Designing a minibinder against a gammaproteobacterial PBP domain-containing protein

A phenylalanine in a loop is the landmark of this site on the target, a PBP domain-containing protein from Gammaproteobacteria. A methionine and a glutamine precede it, and several arginines add positive charge to the surface.

Target sequence: MNIKFAVAGFALWACSAFATEVVTHPAVAMDQLTVTQLRAIYSMRQQNWPDGTTIRVFVLSAKNPIHQSFAKEKLQMFPYQLDRIWQKITYSGLGSAPVVLASEQQMREVVANTEGAIGYIENSDELSKLKVIHVTQ

Starting binder, 86 residues: SDELRRLRRKIRRLIRKVDRLFQMMEDFPDDEESRELIEDLEMLRRNLERALARSEEGDEELDFDYDFVREQYEDVRELVERRARQ

The two are predicted to dock like this:
């Protein structure tokens, strides 16, 4: 039951072949974001990169397992917390929710071709057209 | 600061409340719904421990993130208590 102590030094994240990666358009000048900064972006509280470029936020549908992993692992939030935030923004008229894309393949294409874009993918062995952002605590 | 000490006390209280929810779950059937709630509680426990560490390090951004973990607790508590009435 409490295996946390025995394996902490080793198997902690044994190369997580299925890790979700946060990605941006290659022209975004950030190499890393804290969890707090990522939450501010995905809750739509931060609308611009430091150089003034508009952040264009893309997501997959709430039922997509990649989205669920992104919310839990990278934002450290329950997926339905995000849904509530976005519904509130939409209902109030105070802003726009993220654009929902149909698939991971579309996420890769849109993020690579949209200035200021941020999204996420599951397979990290991709690529030359995307910039991987390291998420720190 | 006084704000970080106040947040630290609130976080410690939430950790104790999460531990009590784990105790309530001991009487639940071993089914998929119960396993999913346990996973949510475990995630919440980890998030609270991270927040506690940040409070000890003097992280001034903690105030923004505290609301998310408090909401996580309130949501999971409601689900556990609803399940317990079943």
């Amino acid at each position: 039951m409490n295996i946390k102590f025995a394996v902490a030094g080793f198997a902690l994240w044994a190369c997580s072949a299925f890790a979700t990666e946060v990605v941006t358009h290659p022209a975004v000048a950030m190499d890393q974001l804290t969890v707090t900064q990522l939450r501010a972006i995905y809750s739509m509280r931060q609308q611009n990169w430091p150089d003034g470029t508009t952040i264009r936020v893309f997501v997959l549908s709430a039922k997509n397992p990649i989205h669920q992993s992104f919310a839990k692992e990278k934002l450290q939030m329950f997926p339905y917390q995000l849904d509530r935030i976005w519904q509130k923004i939409t209902y109030s008229g105070l802003g726009s929710a993220p654009v929902v894309l149909a698939s991971e393949q579309q996420m890769r294409e849109v993020v690579a071709n949209t200035e200021g874009a941020i999204g996420y993918i599951e397979n990290s062995d991709e690529l030359s057209k995307l910039k991987v952002i390291h998420v720190t605590q | 600061s006084d704000e970080l000490r106040r947040l630290r006390r609130k976080i410690r209280r939430l950790i104790r409340k999460v531990d009590r929810l784990f105790q309530m779950m001991e009487d639940f059937p071993d089914d998929e719904e119960s396993r999913e709630l346990i996973e949510d509680l475990e995630m919440l426990r980890r998030n609270l421990e991270r927040a506690l560490a940040r409070s000890e390090e003097g992280d001034e951004e903690l105030d923004f993130d505290y609301d998310f973990v408090r909401e996580q607790y309130e949501d999971v508590r409601e689900l556990v208590e609803r399940r317990a009435r079943q």

Nothing is measured in a lab here: both the structures and the effect of each change are computed predictions.

Binder helices 2 and 3 form the starting interface. Their D40, M43, Q72 and V76 gather around target F78, while binder F64, D65 and F68 face the target stretch from T36 to R45. Each candidate is made from, and compared with, the best design so far, called the reference.

1. The first candidate combines E61A, in a binder loop, with Q72R in helix 3, and predicted binding is far weaker. E61 only grazes target T34 and T36, but Q72 lies against target F78 and hydrogen bonds to Q81 and the backbone of Q76. The candidate cannot be placed reliably. A long, charged arginine probably fits that polar niche poorly, though the two substitutions are not separated.

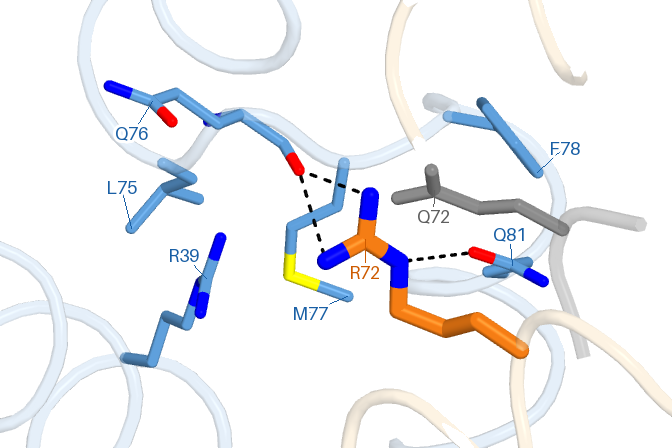
Binder Q72R among target R39, Q76, M77, F78 and Q81, with the old side chain gray, the new one orange and target residues blue. The close-ups each come from a single predicted structure, whose polar contacts are dashed; a bond that most other predictions lack is treated as absent in the text.

2. M43I, alone in helix 2, is expected to hurt. The methionine touches target K72, Q76, M77 and F78, and isoleucine keeps all but M77. The binder also shifts, losing contacts that include its R50 against target Q76. I infer that a shorter side chain, branched near the backbone, cannot reach across this target loop. M43 stays.

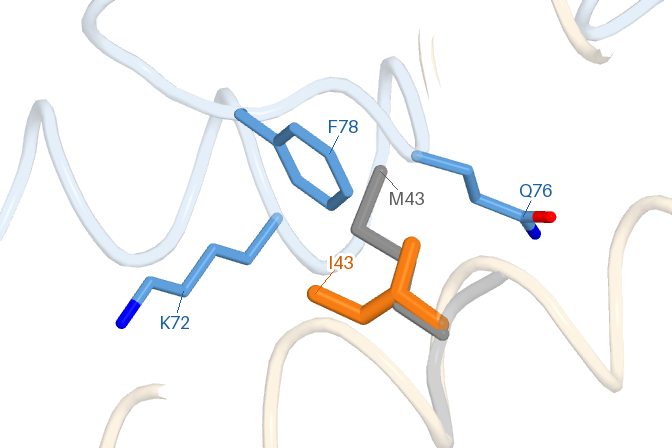
Binder M43I beside target K72, Q76 and F78, with the old binder overlaid on the new pose.

3. With D40F in helix 2 and Q72K in helix 3, predicted binding is much weaker. Both original residues rest on target F78, and no dependable arrangement emerges for their replacements. Lysine cannot both donate and accept hydrogen bonds as glutamine does, which may matter, but the added ring at position 40 could also be responsible.

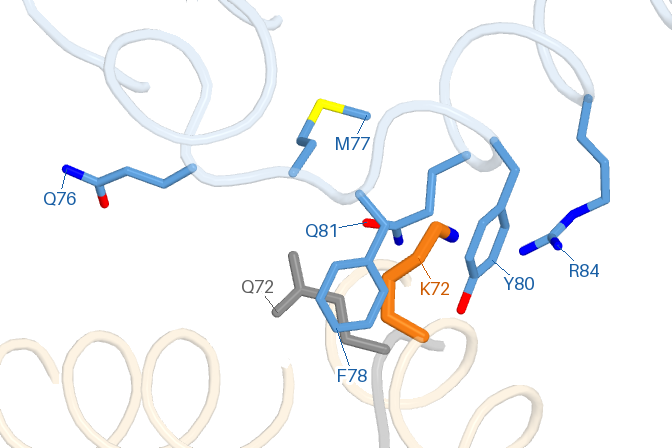
Binder Q72K, superposed on the earlier pose, near target Q76, F78, Q81 and R84.

4. Pairing D40H with F68M in helix 3 is expected to hurt greatly. In the reference, D40 meets target F78, while F68 lies against target R39 and M77 and makes a backbone hydrogen bond to Q81. The candidate's position is too uncertain to read new contacts or blame either substitution. The starting design remains the reference.

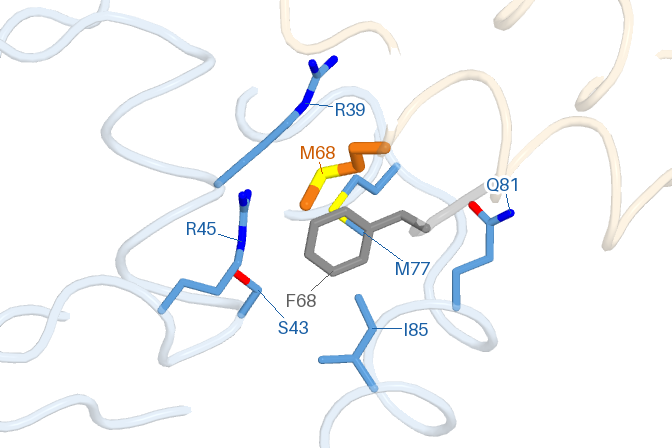
Binder F68M with target R39, S43, R45, M77, Q81 and I85.

5. The loop substitution E61D leaves predicted binding about the same. Glutamate brushes target T34 and T36, and the shorter aspartate brushes only T36. Keeping the charge at such a peripheral position apparently changes little, and the substitution is not carried forward.

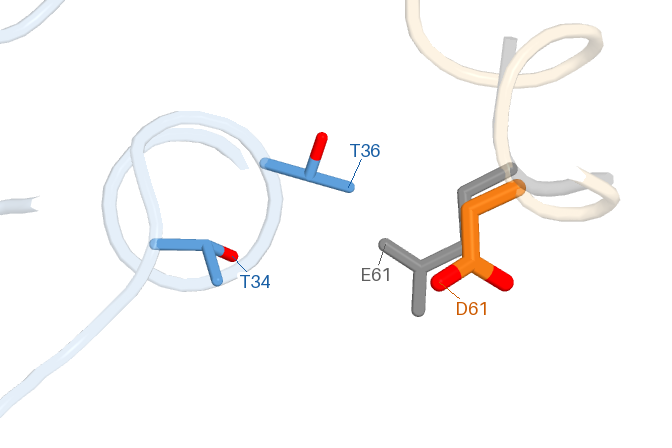
Binder E61D near target T34 and T36.

6. F68V, by itself, makes predicted binding stronger. Valine retains the contacts with target R39 and M77 and the backbone hydrogen bond to Q81, but the binder settles differently. Its N47 and R54 gain contacts with target Q76, and R54 reaches Q137, while others lapse, including binder D40 against target F78. A compact hydrophobic residue may let the helices seat more favorably. This candidate becomes the reference.

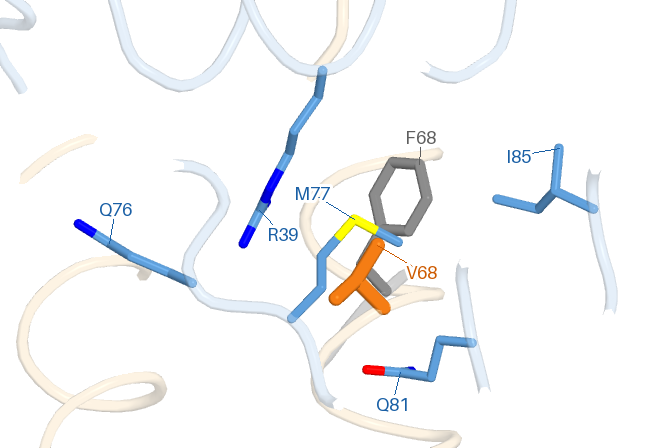
Binder F68V among target R39, Q76, M77, Q81 and I85.

7. Next come L4R in helix 1, E57A in helix 2, E61G in the loop and V68I, which together are expected to help. Positions 4 and 57 have no lasting contact with the target before or after. Glycine gives up the salt bridge that E61 makes to target R45 in the reference. Isoleucine keeps valine's partners, perhaps filling the space by target R39 and M77 more fully, and binder D65 gains a hydrogen bond to target T36. No single substitution can take the credit, and all four pass into the new reference.

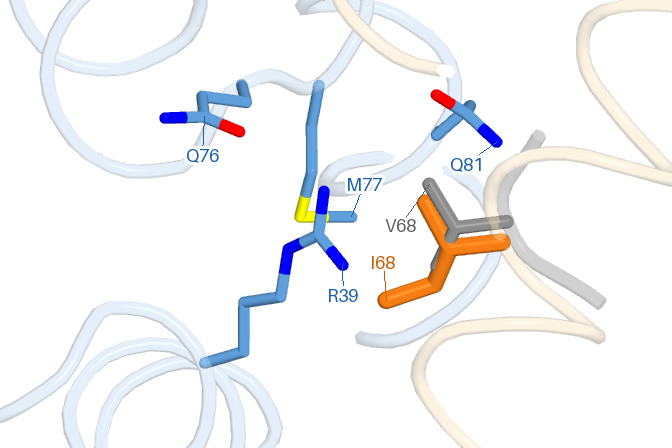
Binder V68I beside target R39, Q76, M77 and Q81.

8. D59E in the loop and D65W in helix 3 give far weaker predicted binding. D65 hydrogen bonds to target T36 and forms a salt bridge with R39, whereas tryptophan simply leans on target R39 and Q76. E59 gains a hydrogen bond to T36, which D59 hardly reaches. The likeliest cost is replacing the arginine's charged partner with a bulky neutral ring. Neither substitution is kept.

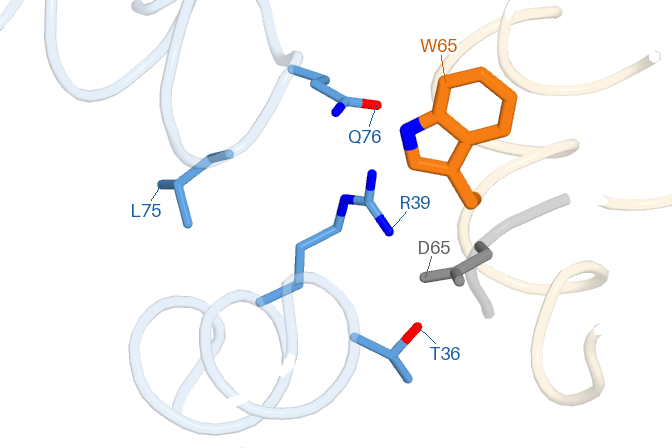
Binder D65W with target T36, R39, L75 and Q76.

9. Two helix 2 substitutions, M43F and A51L, are expected to help. In the reference, M43 touches target K72, M77 and F78; phenylalanine covers these and Q76 too, and binder D40 regains target F78. Position 51 makes no consistent target contact as either residue. A broad ring plausibly suits this loop better than methionine or the shorter isoleucine, although leucine may contribute indirectly. The reference now carries both.

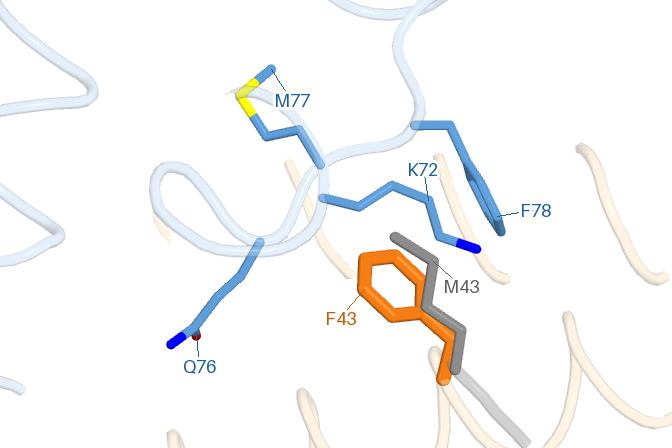
Binder M43F against target K72, Q76, M77 and F78.

10. When D40A is combined with D65R, predicted binding is much weaker, and the reference stands. D40 normally touches target F78 and D65 engages target T36 and R39, but the candidate has no trustworthy placement. An arginine facing R39 would turn attraction into repulsion, a reasonable explanation that leaves the alanine's share unknown.

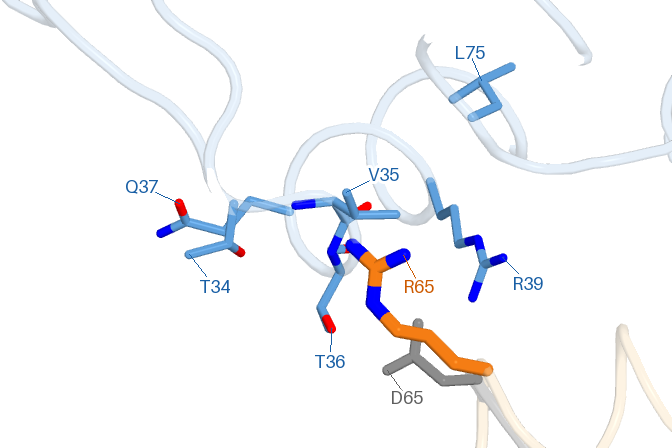
Binder D65R, superposed on the earlier pose, near target T34, T36 and R39.

11. R20E in helix 1 with E71Q in helix 3 is expected to make little difference. Neither residue at position 20 holds a target contact. E71 hydrogen bonds to target Q81 and pairs with the charge of R84, while glutamine only skims both. That salt bridge therefore looks dispensable in this setting. The reference is unchanged.

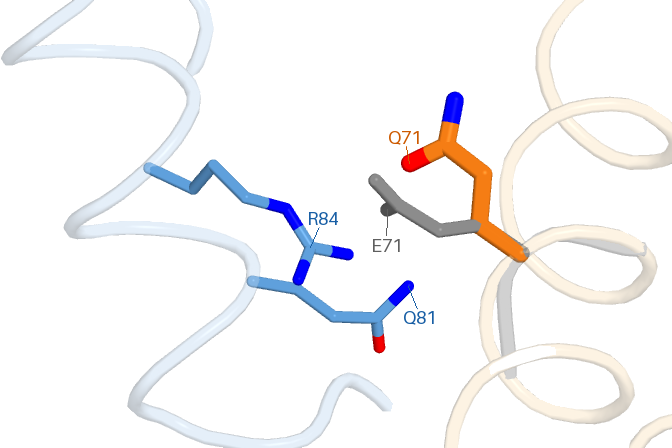
Binder E71Q beside target Q81 and R84, with the old binder overlaid on the new pose.

12. This candidate carries D40M, F43L, F64D and Q72D, a set expected to hurt badly. Binder D40, F43 and Q72 all border target F78, and F64 lies along target R39, S43 and R45. No credible complex is obtained after the changes. Disturbing both patches at once may be too much, but the individual costs cannot be read, and all four are discarded.

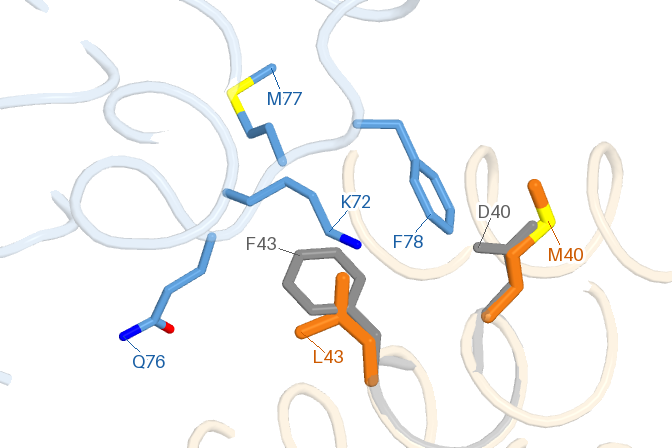
Binder F43L and D40M, superposed on the earlier pose, with target K72, Q76, M77 and F78.

13. With F64Y alone in helix 3, predicted binding is essentially unchanged. Tyrosine stays against target S43 and R45, though it loses phenylalanine's contact with R39. Either aromatic ring seems able to lie along this polar patch, with no evident gain from the hydroxyl. The reference keeps F64.

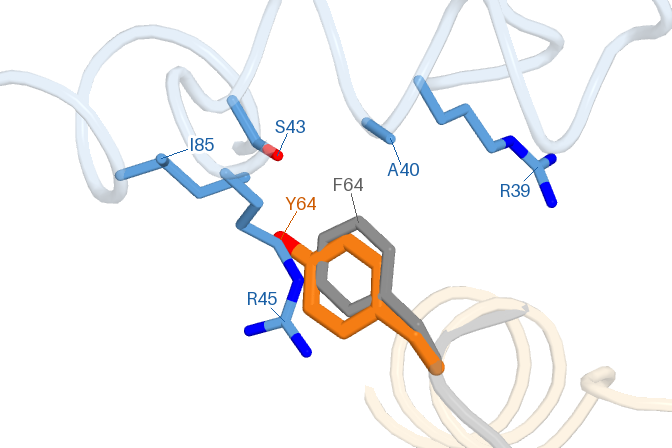
Binder F64Y among target R39, A40, S43, R45 and I85.

14. L62G in the loop joins D65E, I68M and E71A in helix 3, and predicted binding is far weaker. L62 has only a glancing contact with target T36, but the other three together engage target T36, R39, M77, Q81 and R84. How the candidate would sit is unresolved. Preserving the charge at position 65 is not enough to sustain this combination, and it is dropped.

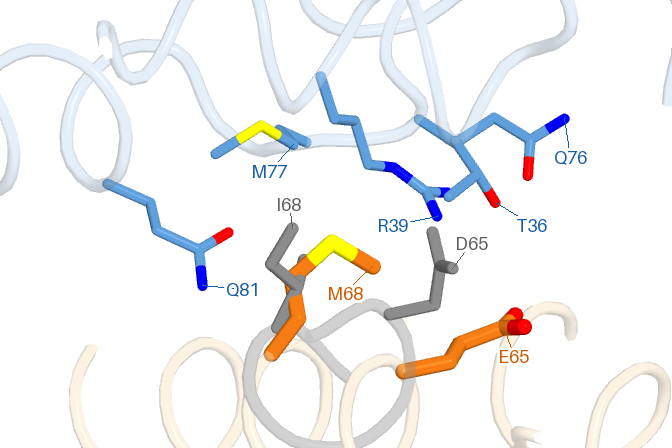
Binder I68M and D65E near target T36, R39, M77 and Q81.

15. Together, D40T and R54Q in helix 2 and I68N and D75L in helix 3 are expected to hurt severely. T40 still touches target F78, and Q54 preserves the hydrogen bond to target T36. N68 trades packing against target R39 and M77 for added hydrogen bonds to Q81 and the Q76 backbone. L75 rests on target F78 and Y80 but loses aspartate's hydrogen bond to Y80 and salt bridge to R84. The lost packing at 68 and lost charge at 75 are both plausible causes. None of the four is retained.

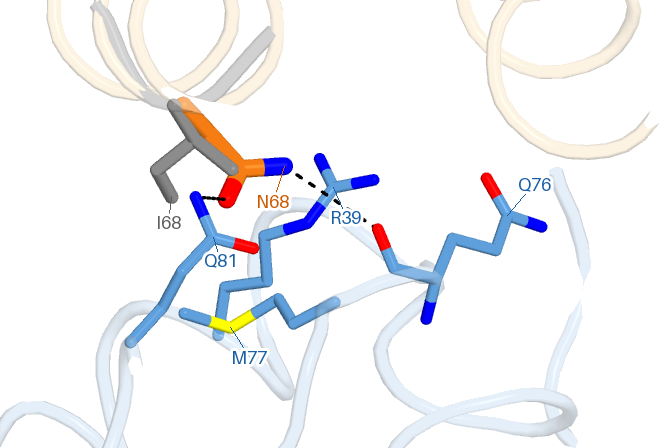
Binder I68N with target R39, Q76, M77 and Q81, the old binder overlaid on the new pose.

16. For D40L, L62I, F64M and I68V, predicted binding is much weaker. The binder moves, with L40 touching target F10 as well as F78, while position 62 remains marginal beside target T36. M64 keeps target R45 but loses R39 and S43, and V68 has the same partners as isoleucine. Losing the ring at 64 is a possible cause, though it is not tested alone. The reference holds.

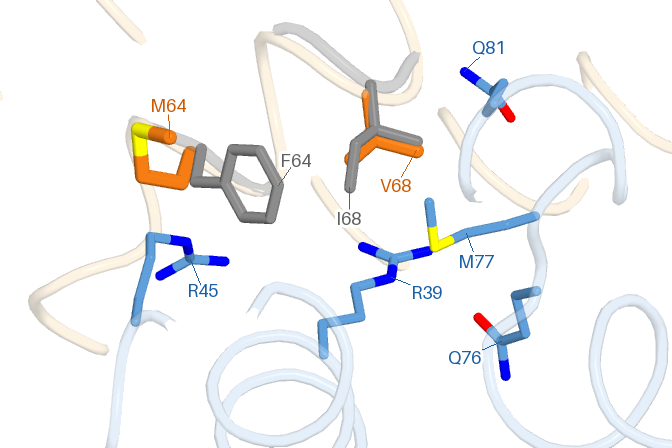
Binder I68V and F64M near target R39, R45, M77 and Q81, the old binder overlaid on the new pose.

The best design overall is candidate 9, which differs from the start by L4R, M43F, A51L, E57A, E61G and F68I. Its predicted binding is far stronger than the starting design's, and its interface is modelled with confidence.

Final binder sequence: SDERRRLRRKIRRLIRKVDRLFQMMEDFPDDEESRELIEDLEFLRRNLERLLARSEAGDEGLDFDYDIVREQYEDVRELVERRARQ

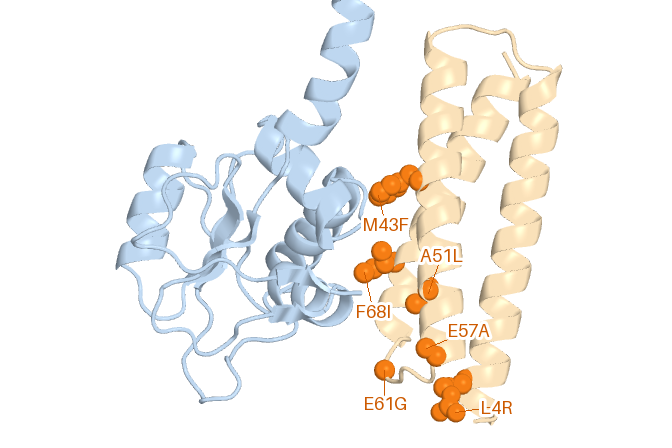
The whole final complex, with the target pale blue, the binder pale orange and side chains that differ from the start as orange spheres.

Against this target, the predictions favor hydrophobic side chains of the appropriate shape, framed by polar contacts. Binder position 43 does best with a broad residue spanning target K72 and Q76 through F78, here phenylalanine, tested alongside L51. Position 68 favors compact isoleucine or valine against target R39 and M77, and position 64 accepts phenylalanine or tyrosine beside target S43 and R45.

Around these, the favored design keeps D65 for target T36 and R39, Q72 for target Q81 and the Q76 backbone, D75 for target Y80 and R84, and D40 beside target F78. Replacing any of them accompanies much weaker predicted binding, though always in combination with other substitutions. Binder N47, R50, R54 and V76 complete the interface, along with E71, whose charge appears optional. The predictions argue against isoleucine at 43 and, less directly, against positive or bulky residues at 65, charged residues at 72, methionine or asparagine at 68, and giving up the ring at 64.